# Changing an antibody against a fibronectin type-III domain

The target is a fibronectin type-III domain-containing protein from Acidobacteriota, or possibly one domain of it. The antibody Fv covers a site of strands and loops, where a hydrophobic stretch lies among charged side chains, notably arginines.

Target: MDELTPKQCEAIAQNHAIELRFTKPAGLTLEVWRREGDTTGWELIAATTRQRYVDRPTKPGQYYEYRTRAKKGEAVSDFSPSTVVYGK

Starting antibody: VH: DVQLQESGPSLVKPSQTLSLTCSVTGDSIDLVEGSWIRKFPGNRLEYMGYVDYDGNTFYNPSLKSRISITRDTSKNQYYLDLNSVTTEDTATYYCANEDLVYWGQGTLVTVSA VL: DIVLTQSPATLSVTPGNSVSLSCRASQSVDNYLHWYQQKSHESPRLLIKFASQRLSGIPSRFSGSGSGTDFTLSINSVETEDFGMYFCQQNYTDNLTFGGGTKLEIK

Structure prediction before any mutation:
């Protein structure tokens, strides 16, 4: 599963939302994890097979940080590098 | 705010095609996907399928020969077509976002001669 | 298809008492199991995602537990507004399925 560790996702602030874009093989399940500050715990917010995910609602000015990991059956990869973005 | 709303006929005759529209406001369907779900009399929920932001679809295998889910991004709408309906297709039909967090209010479609 | 079996089908409770609703999957869904409430004439409302993560705005009396095949939704000190249908739902595969539901009603 380590060879399936996802690349850092792209995060784009939208009005009250964060659009995430992934570079990954088609059909691979990614767990999307988020935290709202660099001192808060990580939360699993989505599991998706698509190349994009929109996190909503998000608060203007709020710190968000995202990371992903690949899932194949019961096996999980290491987490991707995280991406910091502020809400808009 | 994100809102979804179903519209279409409330009565359809057997053997006809059921056609519904989901109008989306507060978000662009270029960025997100839309799902269709129905609830039968007796409270059973059935996931029907989705169309994603690239136009790719998934259909519940039990409906695959009869269902079509499409979209028009210029109108910000999703569409459901269910062919060759029978009385067993009588249900409340919902559209929803990818995570099934935002749902439309639902529209009851009765299939009756 | 992944079959989700909810029990009991109907649960009668006096407000103030606590209850547990069961959902059992025909195969492992890891923690990709979610709980919805649906009151009469309303759309389903997501309460708990990923087995145990309560959504913002959902009262703390709701909690979820379990993983794999056996899941529980617990409601501490049921309030009158809690009566209605409860469904579990899995998204382990693209063919999402729902449980048959548990009706929570006043005793």
């Amino acid at each position: 599963m380590d060879e399936l560790t996802p690349k850092q996702c792209e995060a784009i602030a939208q009005n009250h939302a964060i659009e995430l874009r992934f570079t990954k093989p088609a059909g691979l399940t990614l767990e999307v994890w988020r935290r709202e500050g660099d001192t808060t715990g990580w939360e699993l917010i989505a599991a998706t097979t698509r190349q994009r995910y929109v996190d909503r609602p998000t608060k203007p000015g709020q710190y968000y940080e995202y990371r992903t990991r690949a899932k194949k059956g019961e096996a999980v990869s290491d987490f991707s590098p995280s991406t910091v973005v502020y809400g808009k | 705010d994100v809102q979804l709303q179903e519209s279409g006929p409330s009565l359809v005759k057997p053997s006809q095609t059921l056609s519904l529209t989901c109008s989306v406001t507060g978000d662009s369907i270029d960025l997100v996907e839309g799902s269709w779900i129905r609830k039968f009399p007796g409270n059973r929920l059935e996931y029907m399928g989705y169309v994603d932001y690239d136009g790719n679809t998934f259909y519940n295998p039990s409906l695959k020969s009869r269902i079509s889910i499409t979209r028009d991004t210029s109108k910000n709408q999703y569409y459901l077509d269910l062919n060759s309906v029978t009385t067993e297709d009588t249900a409340t039909y919902y559209c929803a976002n990818e995570d099934l967090v935002y749902w439309g209010q639902g529209t009851l479609v009765t299939v009756s001669a | 298809d992944i079959v989700l079996t909810q029990s009991p089908a109907t649960l009668s409770v006096t407000p103030g008492n606590s209850v547990s609703l069961s959902c059992r999957a025909s195969q492992s869904v890891d923690n990709y199991l979610h709980w919805y409430q649906q009151k009469s004439h309303e759309s389903p409302r997501l309460l708990i995602k990923f087995a145990s993560q309560r959504l913002s705005g959902i009262p703390s009396r709701f909690s979820g537990s379990g993983s794999g095949t056996d899941f529980t939704l617990s409601i501490n000190s049921v309030e009158t507004e809690d009566f209605g249908m409860y469904f579990c739902q899995q998204n382990y595969t693209d063919n999402l399925t729902f449980g048959g539901g548990t009706k929570l009603e006043i005793k």

All structures and outcomes here come from computation, so they are plausible predictions that no measurement has confirmed. Numbering is sequential along each chain. Antibody residues are marked heavy or light, and unmarked residues belong to the target. Each mutant is compared with the template, the best design so far.

## Heavy V101Q and light D30S/N91Q

Heavy V101 has no lasting contact, light D30 forms a salt bridge with K71 but lies near the acidic E74, and light N91 grazes A47. Predicted affinity rises, and this mutant becomes the template.

Heavy Q101 brushes R56, light S30 hydrogen-bonds to K71, and light Q91 hydrogen-bonds to the A47 backbone. Relief of charge repulsion and glutamine's longer reach may both help, but their shares cannot be separated here.

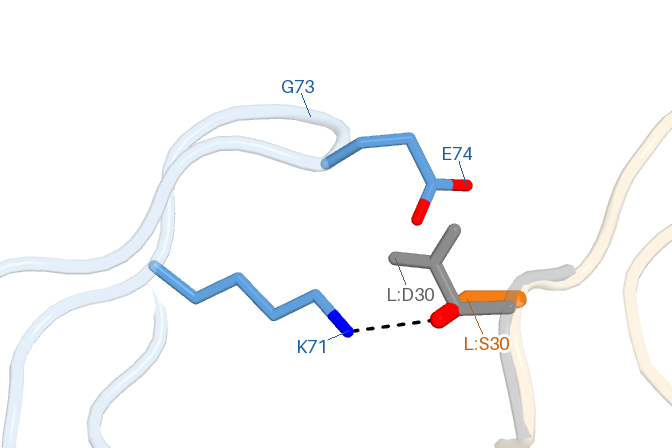
Light D30S near K71, G73 and E74, with the old side chain gray, the new one orange and target residues blue. In every panel, a dashed line is a polar contact in that particular model; a bond that most other predictions lack is treated as absent in the text.

## Heavy D30E

In the template, heavy D30 only skims R52. Predicted affinity is about the same, so the template stays. The glutamate finds no steady partner, suggesting that a longer acid offers little here.

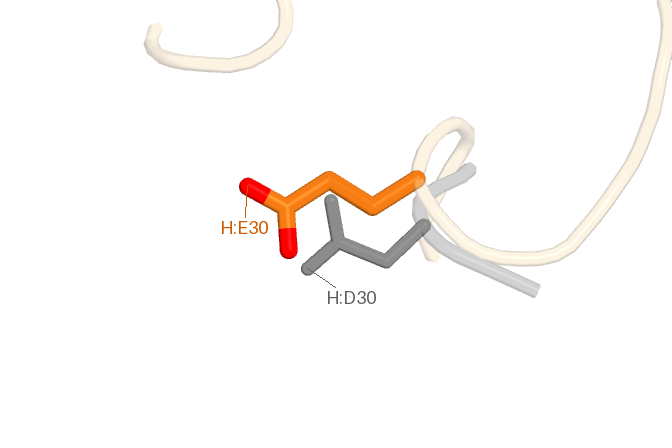
Heavy D30E, with no target residue close enough to draw.

## Heavy D30E/L31T/N56D

Heavy D30 skims R52, heavy L31 lightly touches E19, R52 and V54, and heavy N56 has no regular contact. The mutant is predicted to bind about as well and is not kept.

Heavy E30 hydrogen-bonds to R52 through its backbone, heavy T31 grazes Q14 and V54, and heavy D56 stays unengaged. These side chains seem peripheral in this template.

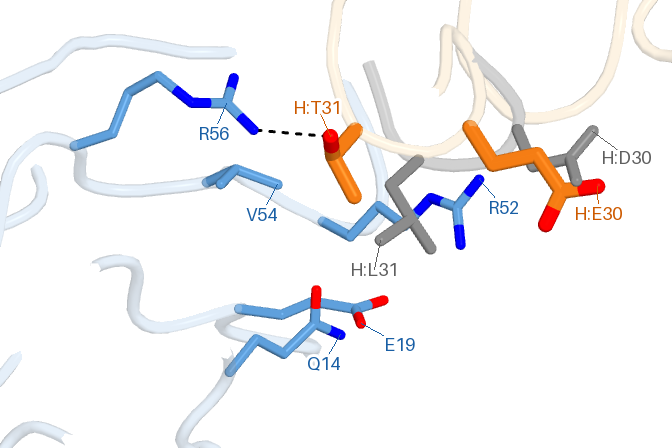
Heavy D30E/L31T with target Q14, E19, R52, V54 and R56.

## Heavy D52E/D99L/Q101G

Heavy D52 rests against R50 in a salt bridge, heavy D99 touches and hydrogen-bonds to target Y53, and heavy Q101 brushes R56. Together the changes are predicted to weaken binding, and they are dropped.

None of the new residues holds a steady contact. The antibody shifts, separating heavy V32 from V54 and costing heavy Y50 and heavy Y53 interactions with R50. Losing well-placed acids probably contributes, though no single change can be blamed.

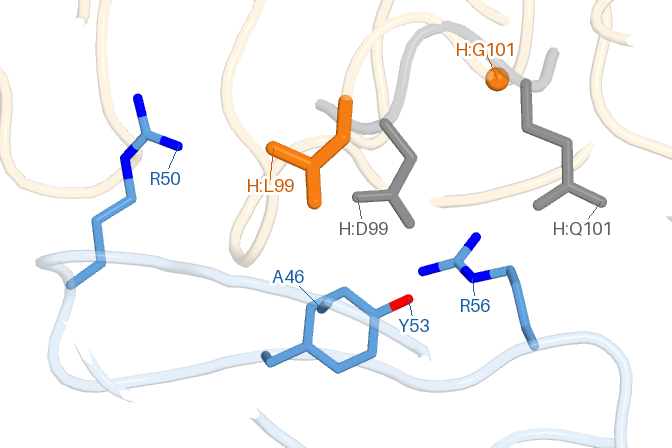
Heavy D99L/Q101G with target A46, R50, Y53 and R56.

## Heavy D30E and light Y92G

Heavy D30 and light Y92 make only glancing contact, with R52 and G73 respectively. Predicted binding is essentially unchanged, and the template stands.

The heavy E30 backbone hydrogen-bonds to R52, while light G92 has no stable contact. The tyrosine ring apparently contributes little.

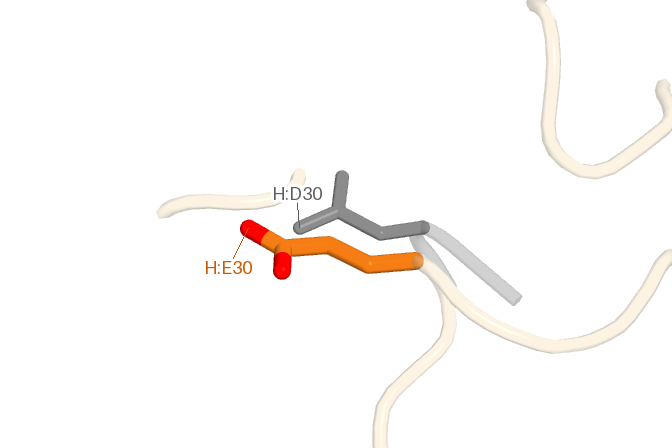
Heavy D30E, without any target residue near enough to show.

## Heavy Y53E/N56D and light Y32L

Heavy Y53 lies against R50 and R52 and hydrogen-bonds to the backbone of Q51 and R52, while heavy N56 is unengaged. Light Y32 nestles against T29, A47 and K71 and hydrogen-bonds to E31. This mutant is predicted to bind far worse and is set aside.

Heavy E53 forms a salt bridge with R52 but lacks the backbone bonds, and heavy D56 remains free. Light L32 keeps only A47, although light Y92 gains a bond to the G73 backbone. Tyrosine offers both a broad surface and a hydroxyl, so losing one or both tyrosines likely explains the drop.

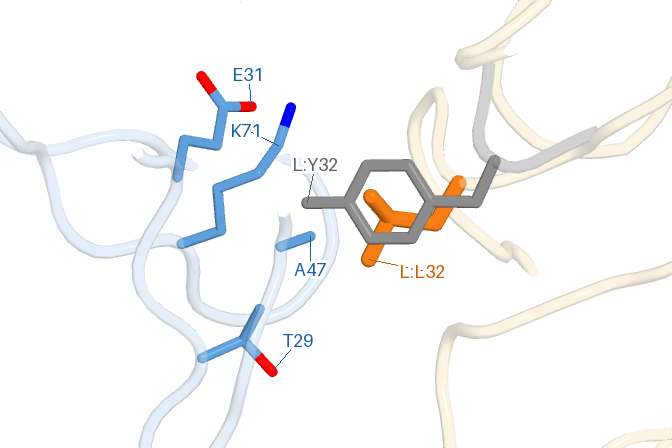
Light Y32L with target T29, E31, A47 and K71.

## Light S28R/Y92E

Light S28 hydrogen-bonds to E74, and light Y92 grazes G73. The pair is predicted to strengthen binding, and both changes enter the template.

Light R28 lies along E74 in a salt bridge, and light E92 forms another with K71. Matching this loop's opposite charges seems to outweigh the lost packing of light Y32 against T29 and light F50 against I45. Either change could supply most of the gain.

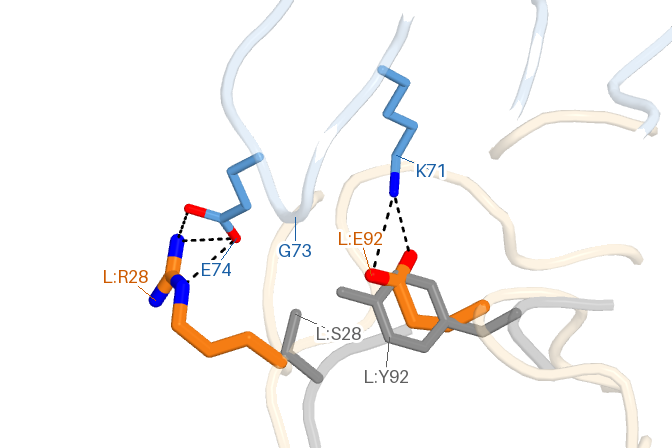
Light S28R/Y92E with target K71, G73 and E74.

## Light S30D

Light S30 now only brushes K71 and E74, and this change restores the starting aspartate. Predicted affinity falls, so serine stays.

Light D30 regains its salt bridge with K71 and light F50 touches I45 again, but light K49 loses its salt bridge with E43. An acid here may be uncomfortably close to E74 and to light E92, which already pairs with K71. A salt bridge need not repay the cost of crowding like charges.

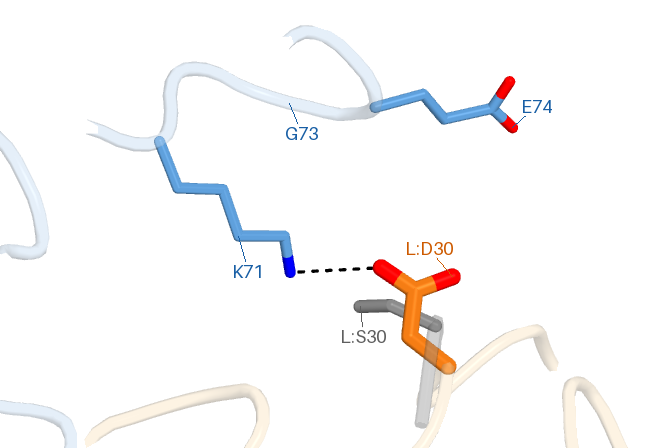
Light S30D with target K71, G73 and E74.

## Heavy V32I

Heavy V32 sits against V54, and isoleucine adds a single carbon. The mutant is predicted to bind far more tightly and becomes the template.

Heavy I32 leans on R56, while its neighbor heavy L31 settles onto Q14, E19 and V54. Heavy D27 loses packing against R56, and hydrogen bonds from heavy D30 to R52 and heavy Y50 to R50 disappear. The larger side chain probably reseats CDR-H1, with the closer fit outweighing those losses.

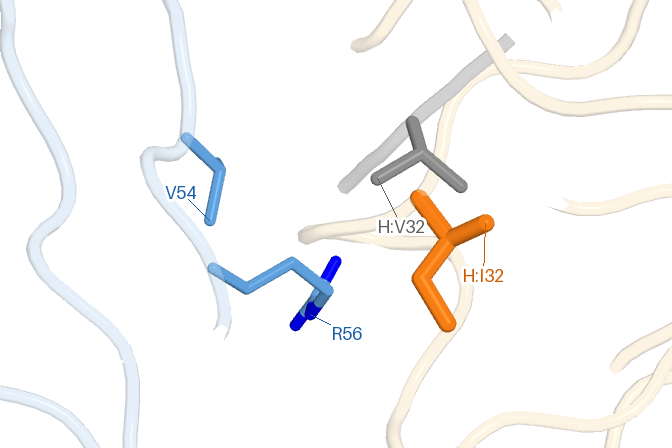
Heavy V32I with target V54 and R56.

## Heavy L31Y and light S30D

Heavy L31 covers Q14, E19 and V54, with its backbone hydrogen-bonded to R56. Light S30 hydrogen-bonds to K71. The combination is predicted to bind more weakly and is discarded.

Heavy Y31 keeps the leucine's contacts, and light D30 forms a salt bridge with K71. Since light S30D alone lowers predicted affinity in the previous template, it may be responsible here too, leaving the tyrosine's effect uncertain.

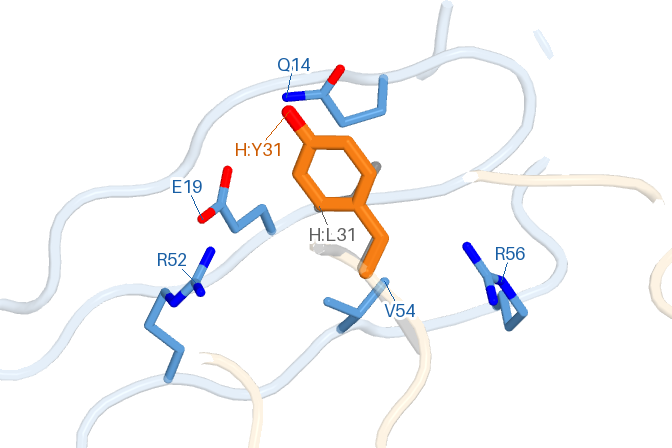
Heavy L31Y with target Q14, E19, R52, V54 and R56.

## Light F50W

Light F50 lies across the hydrophobic strand from L44 to A47. With tryptophan, predicted affinity falls, so the template keeps phenylalanine.

Light W50 covers the same residues and adds a hydrogen bond to the L44 backbone. However, heavy V2 loses R56, and heavy E98 loses its bond to T48 and its packing against R50. The bulkier ring may nudge the heavy chain out of position.

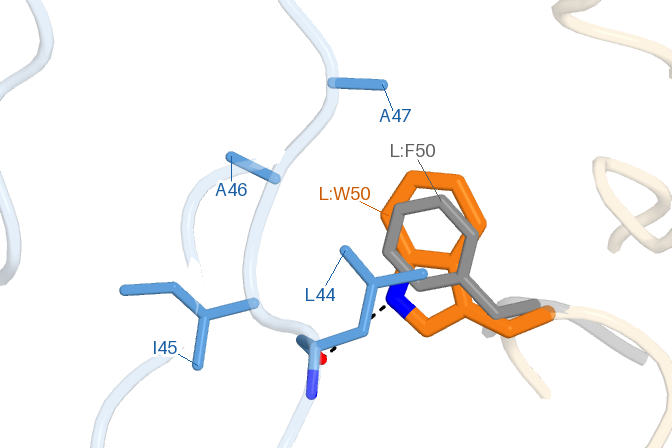
Light F50W with target L44, I45, A46 and A47.

## Heavy Y53V and light F50W/D94H

Heavy Y53 rests on R52 and V54, with a backbone hydrogen bond to R52, and light F50 spans L44 to A47. Light D94 hydrogen-bonds to T49 and forms a salt bridge with R50. Predicted affinity falls sharply, and none of the changes is kept.

Heavy V53 retains only packing against R52, while light W50 behaves as before, with similar heavy-chain losses. Light H94 holds T49 but gives up the salt bridge. Reduced coverage and the missing charge plausibly add to the tryptophan's cost.

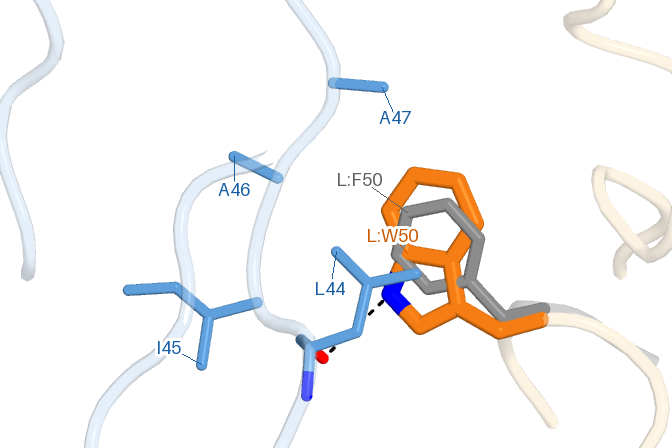
Light F50W in this mutant, beside target L44 through A47.

## Heavy D54W

Heavy D54 forms a salt bridge with R52. Replacing it is predicted to weaken binding greatly, so the aspartate remains.

Heavy W54 rests on Q51 instead. The heavy D30 backbone regains R52, but heavy V2, heavy L31 and heavy D52 lose packing against R56, V54 and R50 respectively. Both the lost charge and the added bulk may matter.

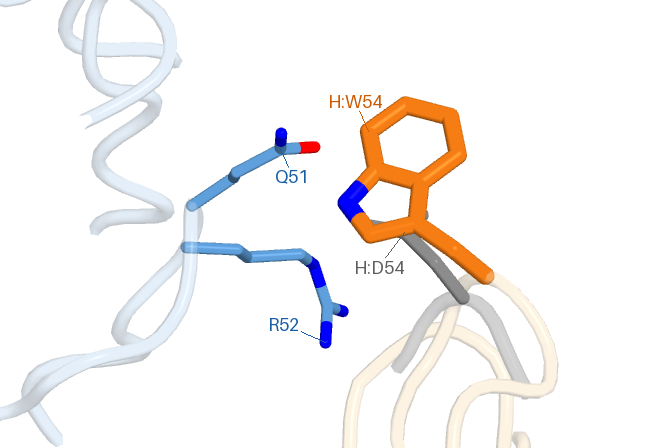
Heavy D54W with target Q51 and R52.

## Heavy D52G

Heavy D52 sits against R50. The glycine mutant is predicted to bind worse and is not carried forward.

Heavy G52 hardly reaches R50, and contacts from heavy V2 to R56 and heavy L31 to E19 vanish, as does heavy Y53's backbone bond to R52. Aspartate may have the length to meet R50 and steady this loop, which also fits the earlier glutamate's loss of contact.

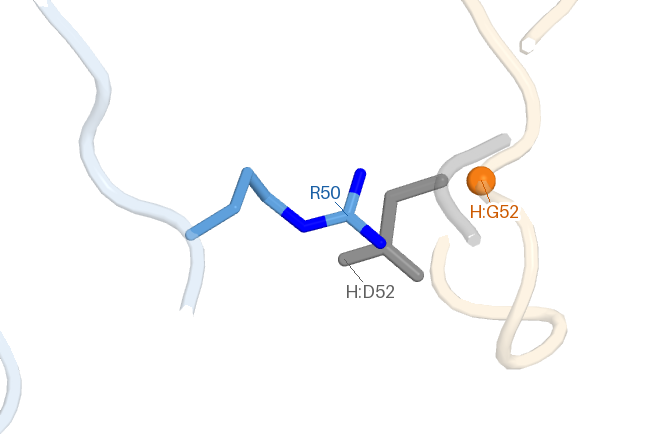
Heavy D52G with target R50.

## Heavy L31S

Heavy L31 presses against Q14, E19 and V54 and bonds to R56 through its backbone. Serine is predicted to weaken binding, and leucine stays.

Heavy S31 keeps the backbone bond and adds another hydrogen bond to R56, but the packing is gone and contacts around R50 rearrange. Leucine's bulk probably matters once heavy I32 is present. That would explain why threonine seems tolerated in the earlier template, where this position scarcely meets the target.

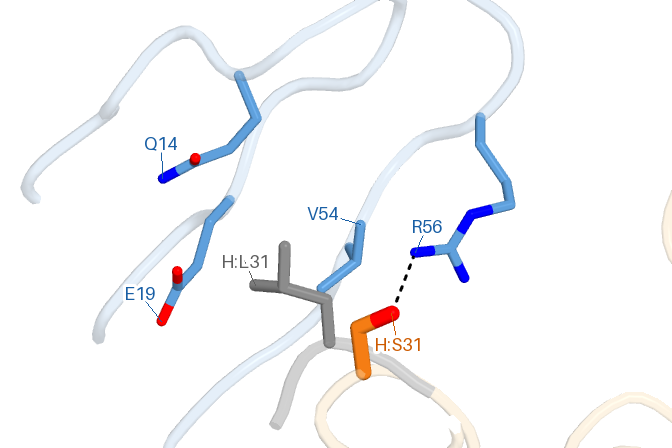
Heavy L31S with target Q14, E19, V54 and R56.

## Heavy V32I/V101Q and light S28R/D30S/N91Q/Y92E

The best design overall carries these changes. It is predicted to bind far better than the starting antibody, and its interface is modelled with confidence.

Final antibody: VH: DVQLQESGPSLVKPSQTLSLTCSVTGDSIDLIEGSWIRKFPGNRLEYMGYVDYDGNTFYNPSLKSRISITRDTSKNQYYLDLNSVTTEDTATYYCANEDLQYWGQGTLVTVSA VL: DIVLTQSPATLSVTPGNSVSLSCRASQRVSNYLHWYQQKSHESPRLLIKFASQRLSGIPSRFSGSGSGTDFTLSINSVETEDFGMYFCQQQETDNLTFGGGTKLEIK

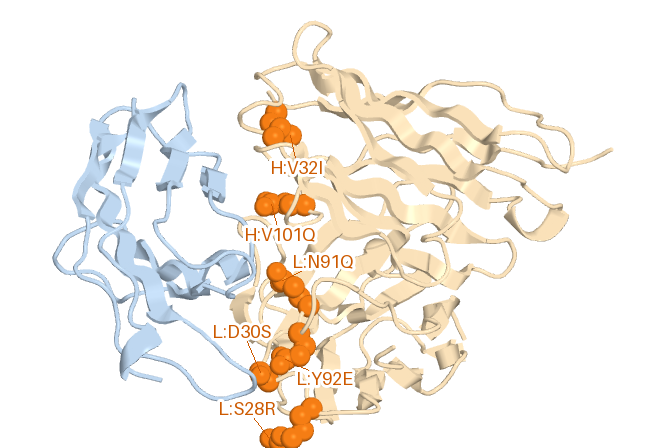
The final complex, with the target pale blue, the antibody pale orange and side chains that differ from the start as orange spheres.

## What this target wants

The predictions favor acids facing the target's arginines: heavy E33, heavy D52, heavy E98 and light D94 around R50, heavy D54 at R52, and heavy D27 at R56. Beside them they favor nonpolar bulk, with heavy L31 over Q14, E19 and V54, and heavy Y53 over R52 and V54. Heavy I32, against R56, gives the clearest predicted gain from a single change. Heavy D99 supplies a hydrogen bond to target Y53.

On the light chain, the favored design puts light F50 on the hydrophobic strand, light Y32 among E31, A47 and K71, and light Q53 and light Q91 within hydrogen-bonding reach of the strand's backbone. The K71 to E74 loop gets complementary charges from light E92 and light R28, with neutral light S30 alongside.

The predictions argue against an acid at light 30, tryptophan at light 50 or heavy 54, and trimming heavy L31 to serine or heavy D52 to glycine. Replacing heavy Y53, heavy D99, light Y32 or light D94 also looks risky, though that evidence comes only from combined changes. Above all, they discourage gaining a hydrogen bond or salt bridge at the expense of the surrounding fit.